User: The target is an ANTAR domain-containing protein from Mycolicibacterium iranicum.

Target sequence: MYSVSHPDPLVRRNIDIAIGIIVGRRRCSEDQAFREIASVAHKTGCPLGETADALIAFARVDQPHARCADRTWADLF

Starting antibody Fv, numbered sequentially along each chain: VH: QVQLQQPGTDLVKPGASVKLSCKASGYTFTDFAMHWVKQRPGQGLEWIGNIEPLFAFVNQNEKFKNKATLTVDKSSSTAYMHLSSLTSEDSAVYYCAINYYPTTYWGQGTTLTVSS VL: DIVMTQSQKFMSTSVGDRVSVTCKASQNVGNFVAWYQQKPGQSPKALIYSATSRLSGVPDRFTGSGSGTDFTLTISDVQSEDLTEYFCEQLDELPDTFGGGTKLEIK

Predicted starting complex, target first:
Amino acid sequence: MYSVSHPDPLVRRNIDIAIGIIVGRRRCSEDQAFREIASVAHKTGCPLGETADALIAFARVDQPHARCADRTWADLF
Amino acid sequence: QVQLQQPGTDLVKPGASVKLSCKASGYTFTDFAMHWVKQRPGQGLEWIGNIEPLFAFVNQNEKFKNKATLTVDKSSSTAYMHLSSLTSEDSAVYYCAINYYPTTYWGQGTTLTVSS
Amino acid sequence: DIVMTQSQKFMSTSVGDRVSVTCKASQNVGNFVAWYQQKPGQSPKALIYSATSRLSGVPDRFTGSGSGTDFTLTISDVQSEDLTEYFCEQLDELPDTFGGGTKLEIK
Repeated sequence: MYSVSHPDPLVRRNIDIAIGIIVGRRRCSEDQAFREIASVAHKTGCPLGETADALIAFARVDQPHARCADRTWADLF
Repeated sequence: QVQLQQPGTDLVKPGASVKLSCKASGYTFTDFAMHWVKQRPGQGLEWIGNIEPLFAFVNQNEKFKNKATLTVDKSSSTAYMHLSSLTSEDSAVYYCAINYYPTTYWGQGTTLTVSS
Repeated sequence: DIVMTQSQKFMSTSVGDRVSVTCKASQNVGNFVAWYQQKPGQSPKALIYSATSRLSGVPDRFTGSGSGTDFTLTISDVQSEDLTEYFCEQLDELPDTFGGGTKLEIK
């Protein structure tokens, strides 16, 4: 599915992580999640991989201090 | 350095089909959606649709759903648009383009003439 | 679909003038607007991205302004090579849509 002359496995992995974040948050299909990532990449002009990285960083609230991932489950309260 | 290369002209008969090409270079093909835009002489631009090459994910303007089919060949970094059942209304310049911050890159356009 | 309206199809101007081309979106599109110049027989050339940011190599006489629904491309000190067509595009929501264009003419 993912195929280019020079695929970066980390880029694909991060896109899959970003898809999972959106699936979990919106309770949508993986295709719908990918469509959202692609939409943001389109309107910002950012590469698809960098767009996924930005979502991951946002979801982790600043990676070095991402302890709030468990605190983010407080949104269930 | 980013280039989108399109054939300059194509002449076809009414009722036929044509496959327009856009060969990309100078960037990672799967990083950006390829957009297709139609411009009839003396008129504005119409967005036909785009394709995300990584998964061949197509978004298409409803106006063109029965006219245009978008595909990619990732191994050659080439996008294609197949136009079917051609009429004189399909005579136009067709551009491919990508949005690559901070700008957009456009092909030179293919001028399609549908005439007997 | 988001409609992008350029209410002035033609604008008369003279070299050295200041002219403003307007574009109105039918709904809030944030700053996801680009401005293009198109000379006859050529592909569009991007001038402004993100509503206000001038691309590298674009003369500083071109200025983009606005956000939300109302957008303006201003050309100060118009040059003869600027007497061509300009249009906006919204990229906030598919399908992408373009304004109908505004042609700057002598006079």

Expert: All structures and binding outcomes here are computed, and none is measured.

User: The first trial changes heavy-chain Phe55 to Glu. What happens?

Expert: Predicted binding is weaker. Phe55 lies against target Arg12 and Phe34, and the variant has no reliable pose. A carboxylate probably replaces that aromatic surface poorly.

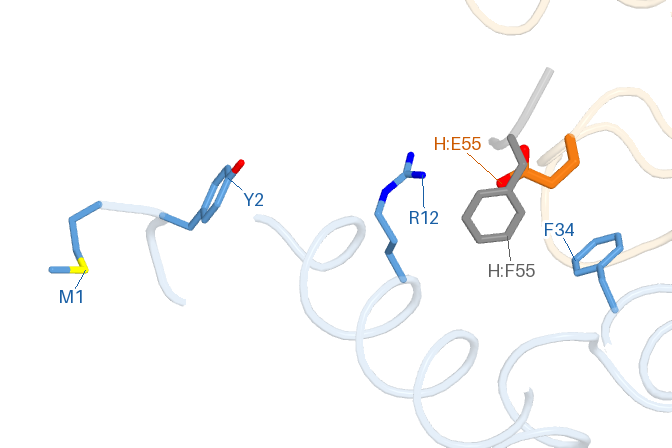
Heavy-chain Phe55 to Glu near target Arg12 and Phe34, with the old side chain gray, the new orange and target residues blue. Only one of the repeated predictions is pictured each time, with dashes for its possible hydrogen bonds; the discussion ignores those that don't recur across predictions.

User: What about heavy-chain Glu52 to Ile with Phe55 to Tyr?

Expert: The pair is predicted to bind better and becomes the working design. Ile52 keeps the contact with target Phe34 but drops Ala38, while Tyr55 keeps Phe34 and trades Arg12 for Ile15. A more hydrophobic fit may outweigh heavy-chain Lys74 approaching the like-charged target Arg12, though neither substitution can be credited alone.

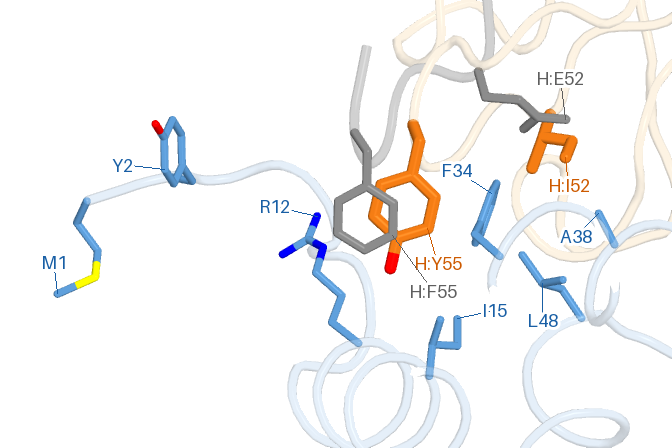
Heavy-chain Glu52 to Ile and Phe55 to Tyr near target Arg12, Ile15 and Phe34.

User: Heavy-chain Leu54 to Asp with light-chain Leu94 to Arg?

Expert: This is predicted to bind far worse. Leu54 rests on target Pro7, and Leu94 grazes target His42. Charges may suit these spots poorly, but the variant's placement is too uncertain to tell.

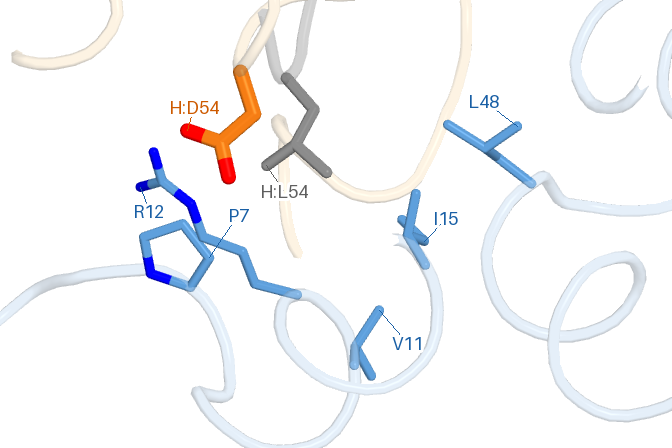
Heavy-chain Leu54 to Asp near target Pro7 and Arg12.

User: Light-chain Leu91 to Ile and Asp96 to Asn?

Expert: Together they are predicted to destabilize the complex greatly. Leu91 contacts target Lys43, and Asp96 hydrogen-bonds to target His42. No dependable pose emerges, so altered branching and lost charge are only possible causes.

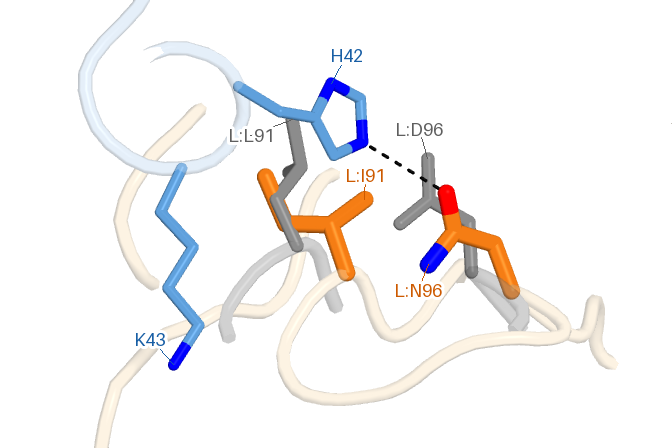
Light-chain Leu91 to Ile and Asp96 to Asn near target His42 and Lys43.

User: How does heavy-chain Ile52 to Tyr fare?

Expert: Predicted binding is much weaker. Ile52 fits against target Phe34, whereas the tyrosine variant cannot be placed with confidence. The ring may be too large for this space.

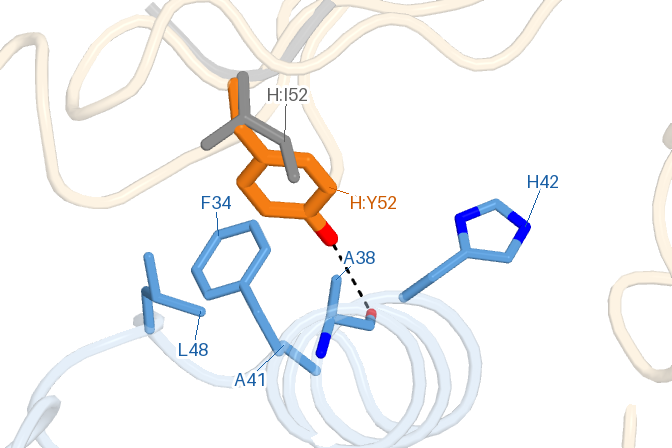
Heavy-chain Ile52 to Tyr near target Phe34 and Ala38.

User: And light-chain Leu94 to Gly?

Expert: It is predicted to bind worse. Leucine only brushes target His42, and glycine makes no lasting contact. Losing that touch, or loosening the loop, could be responsible.

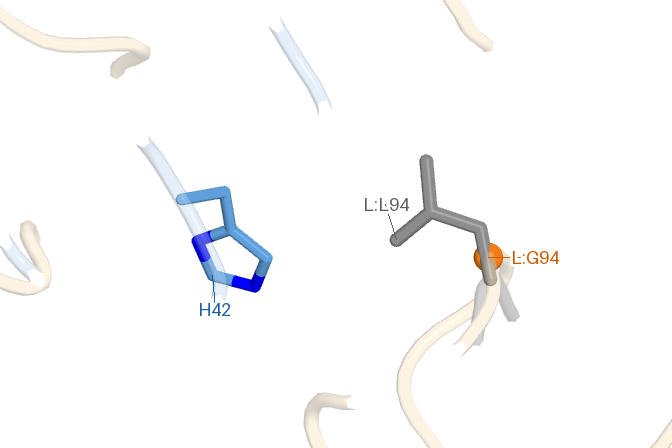
Light-chain Leu94 to Gly near target His42.

User: Heavy-chain Asp31 to Ile with Phe32 to Trp?

Expert: Predicted binding is far weaker. Asp31 touches target Pro47 and forms a backbone hydrogen bond with Leu48, while heavy-chain Phe32 covers target Cys46 and Pro47. The new arrangement is unresolved, but bulkier side chains might crowd this target loop.

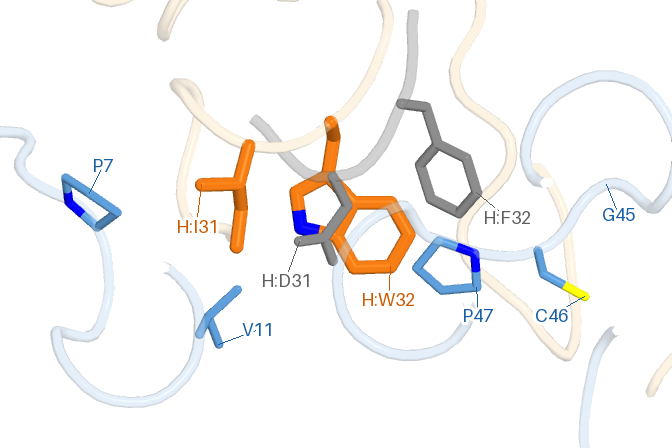
Heavy-chain Asp31 to Ile and Phe32 to Trp near target Cys46 and Pro47.

User: What does light-chain Asp92 to Ser do?

Expert: It is predicted to destabilize the complex. The salt bridge to target Lys43 gives way to glancing contacts with Ser39 and Lys43, suggesting that the negative charge matters. Heavy-chain Phe32 also loses target Cys46.

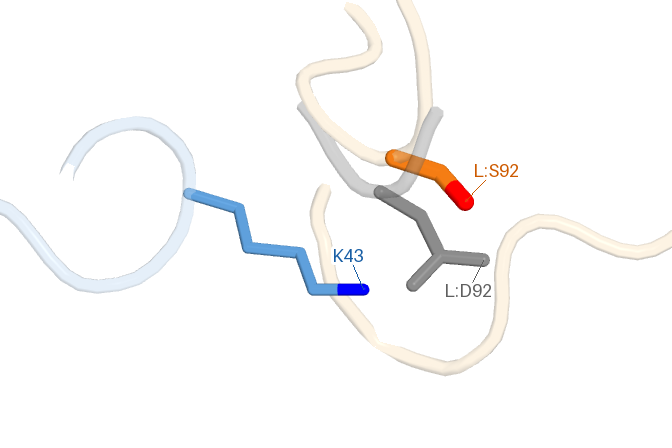
Light-chain Asp92 to Ser near target Lys43.

User: Heavy-chain Pro102 to Gly?

Expert: This substitution is predicted to stabilize the complex and joins the working design. Proline has no steady contact, and glycine just skims target Thr44 and Gly45. Added flexibility may help its neighbor, heavy-chain Tyr101, which trades packing on target Gly45 for Pro47 and gains a hydrogen bond to Glu50.

Heavy-chain Tyr55 also reaches target Leu48, although packing is lost between heavy-chain Phe32 and target Cys46, and between light-chain Asp96 and target His42.

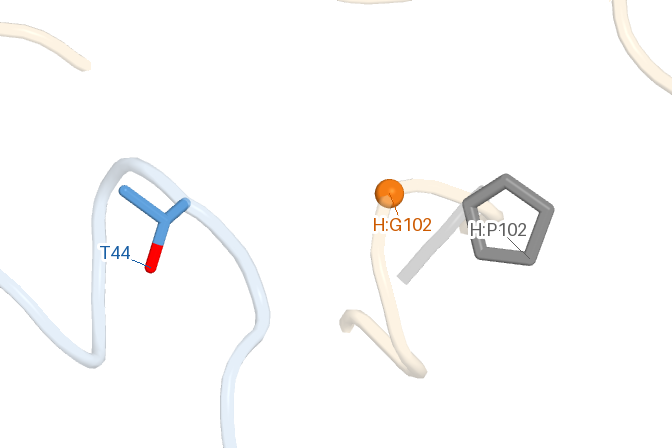
Heavy-chain Pro102 to Gly near target Thr44.

User: Heavy-chain Asp31 to Tyr with light-chain Phe32 to Gln?

Expert: The pair is predicted to bind much worse. Tyr31 keeps the backbone bond to target Leu48, leaves Pro47 for Val11 and hydrogen-bonds to the His6 backbone. Gln32 still touches target Lys43. Losses elsewhere may matter more: heavy-chain Asn99 no longer bonds to the target His42 backbone, and light-chain Leu91 leaves target Lys43.

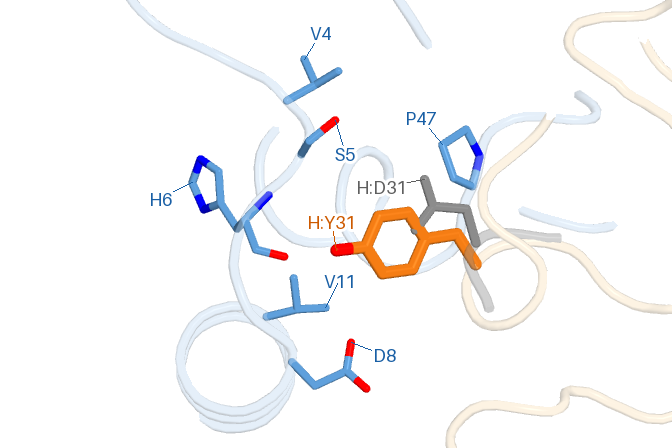
Heavy-chain Asp31 to Tyr near target His6, Val11 and Pro47.

User: What about heavy-chain His35 to Arg?

Expert: Predicted binding is about the same, so His35 stays. Both side chains lie against target His42, and a new backbone hydrogen bond between heavy-chain Gly102 and target Thr44 brings no clear benefit.

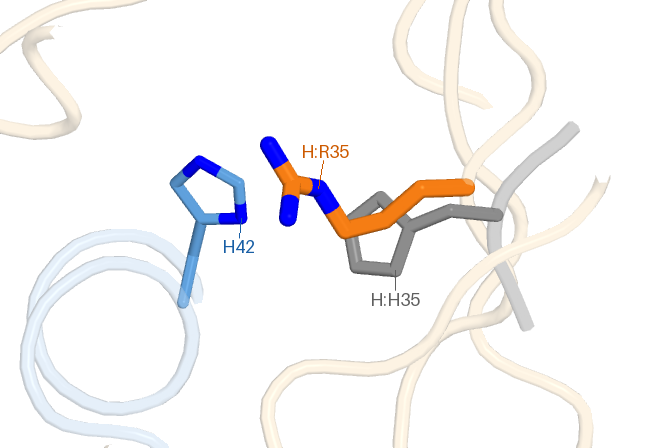
Heavy-chain His35 to Arg near target His42.

User: Heavy-chain Tyr101 to Asn?

Expert: This is predicted to destabilize the complex severely. Tyr101 packs against target Pro47, Glu50 and Cys68, and hydrogen-bonds to Glu50 and the Gly45 backbone. Asparagine only grazes Gly45, Pro47 and Glu50, probably because it lacks the ring's reach and surface.

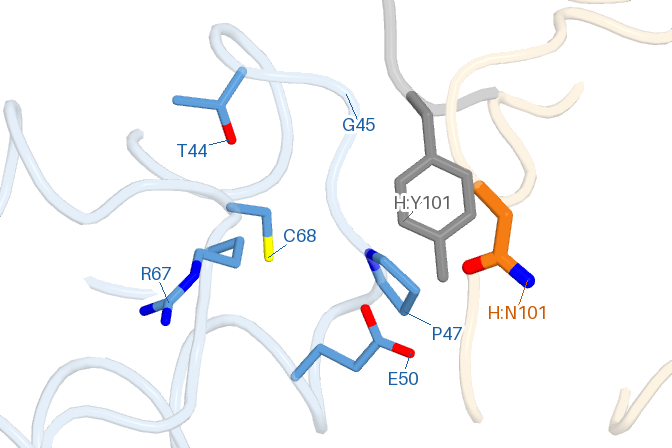
Heavy-chain Tyr101 to Asn near target Gly45, Pro47 and Glu50.

User: And heavy-chain Pro53 to Thr?

Expert: Predicted binding is stronger, and the working design takes Thr53. Neither residue consistently touches the target, so direct contacts do not explain this. Removing proline's backbone constraint might let the loop settle better.

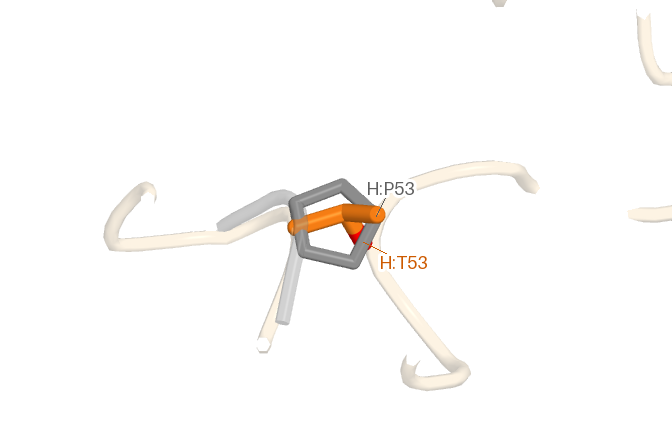
Heavy-chain Pro53 to Thr, with no target residue close enough to draw.

User: Light-chain Phe32 to Asp and Leu94 to Asn?

Expert: The variant is predicted to bind worse. Asp32 keeps the packing on target Lys43 and adds a salt bridge, but Asn94 loses leucine's contact with target His42. The new charge pair apparently cannot make up for the hydrophobic surface removed.

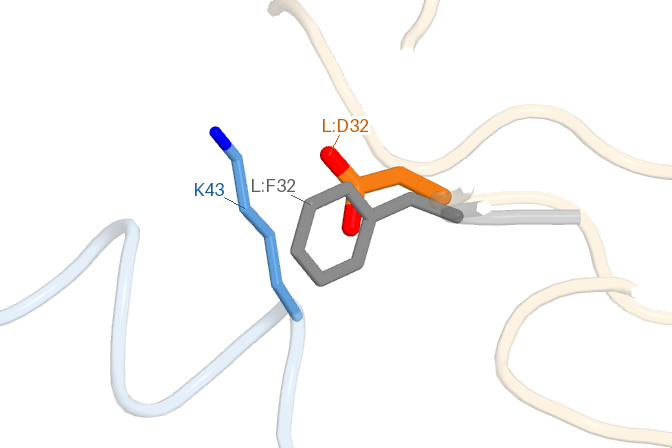
Light-chain Phe32 to Asp near target Lys43.

User: How about heavy-chain Ile52 to Thr?

Expert: Predicted binding is far weaker. Threonine loses target Phe34 and only brushes Ala38. The pose shifts, and heavy-chain Leu54 loses its backbone hydrogen bond to target Arg12. Taken with the tyrosine trial, this suggests that position 52 needs a medium-sized hydrophobic side chain.

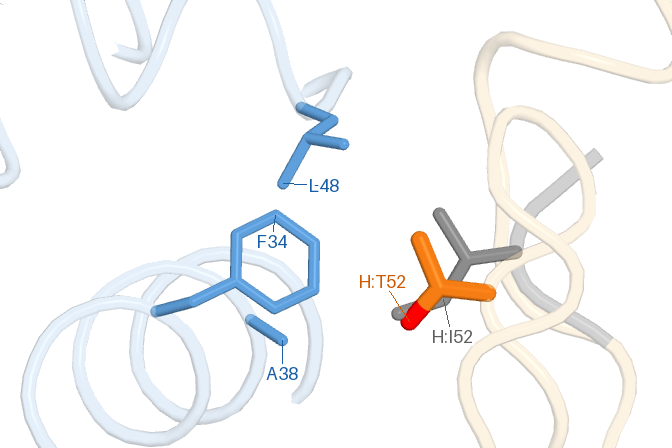
Heavy-chain Ile52 to Thr near target Phe34 and Ala38.

User: Light-chain Leu91 to Tyr?

Expert: Predicted binding is essentially unchanged, and Leu91 remains. Either residue contacts target His42 and Lys43, so the ring seems tolerated, although heavy-chain His35 loses target His42 and heavy-chain Asn59 loses its hydrogen bond to target Arg35.

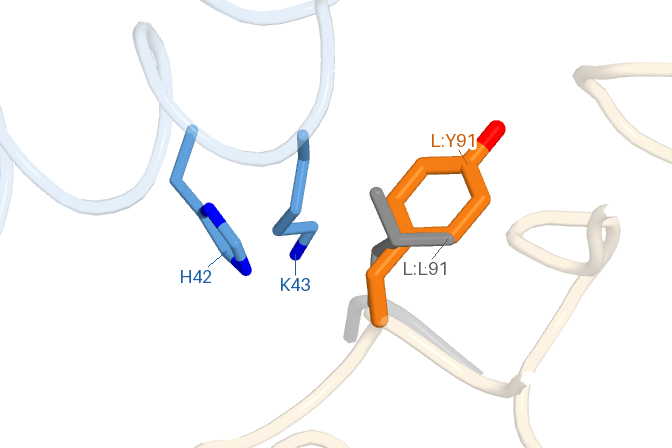
Light-chain Leu91 to Tyr near target His42 and Lys43.

User: Heavy-chain Asn99 to Lys with Tyr101 to Ser?

Expert: These are predicted to destabilize the complex. Lys99 touches target His42 but gives up asparagine's bond to that residue's backbone and its contact with Gly45. Ser101 keeps the backbone bond to target Gly45 while losing Pro47 and Glu50. Either substitution could contribute.

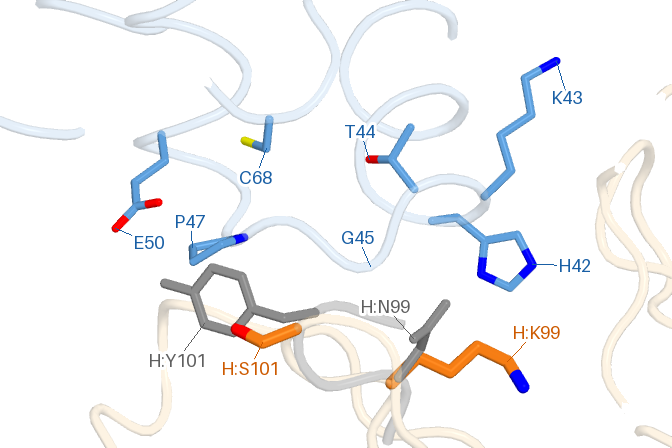
Heavy-chain Asn99 to Lys and Tyr101 to Ser near target His42, Gly45, Pro47 and Glu50.

User: Heavy-chain Tyr55 to Phe with Gly102 to Asp?

Expert: The combination is predicted to bind far worse. Phe55 retains target Arg12, Ile15, Phe34 and Leu48, while Asp102 loses glycine's faint contacts with target Thr44 and Gly45. Heavy-chain Leu54 also loses its bond to target Arg12, and heavy-chain Asn99 leaves target Gly45. Aspartate may disturb the loop, but the missing tyrosine hydroxyl could matter too.

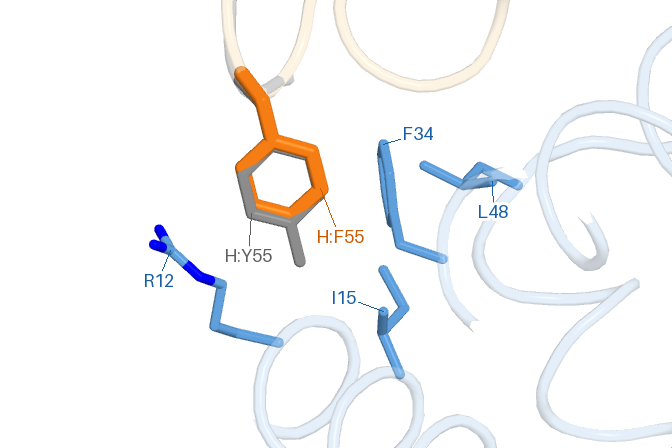
Heavy-chain Tyr55 to Phe near target Arg12, Ile15, Phe34 and Leu48.

User: Which design is best overall?

Expert: The working design carrying heavy-chain Glu52 to Ile, Pro53 to Thr, Phe55 to Tyr and Pro102 to Gly. It is predicted to bind far better than the start, with a confidently modelled interface.

Its sequence: VH: QVQLQQPGTDLVKPGASVKLSCKASGYTFTDFAMHWVKQRPGQGLEWIGNIITLYAFVNQNEKFKNKATLTVDKSSSTAYMHLSSLTSEDSAVYYCAINYYGTTYWGQGTTLTVSS VL: DIVMTQSQKFMSTSVGDRVSVTCKASQNVGNFVAWYQQKPGQSPKALIYSATSRLSGVPDRFTGSGSGTDFTLTISDVQSEDLTEYFCEQLDELPDTFGGGTKLEIK

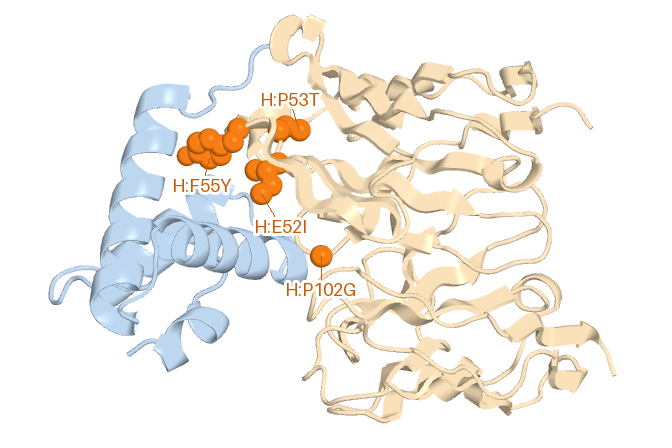
The final complex, with the target pale blue, the binder pale orange and substituted side chains as orange spheres.

User: What does this target want from a binder?

Expert: The predictions favor hydrophobic cover for target Phe34, from a medium-sized aliphatic residue at heavy-chain 52 and an aromatic at 55. Along target His42 to Glu50, they favor keeping heavy-chain Asp31, Phe32, Asn99 and especially Tyr101, which combines ring packing with hydrogen bonding. Threonine at heavy-chain 53 and glycine at 102 are preferred to proline, perhaps for loop shape.

On the light chain, they favor acidic Asp92 opposite target Lys43 and Leu94 beside target His42, where Asp96 supplies a hydrogen bond. Heavy-chain 35 tolerates arginine, and light-chain 91 tolerates tyrosine.

They disfavor a bulky ring or small polar residue at heavy-chain 52, an acid at 55, a short side chain at 101, and new polar contacts that come at the cost of existing packing.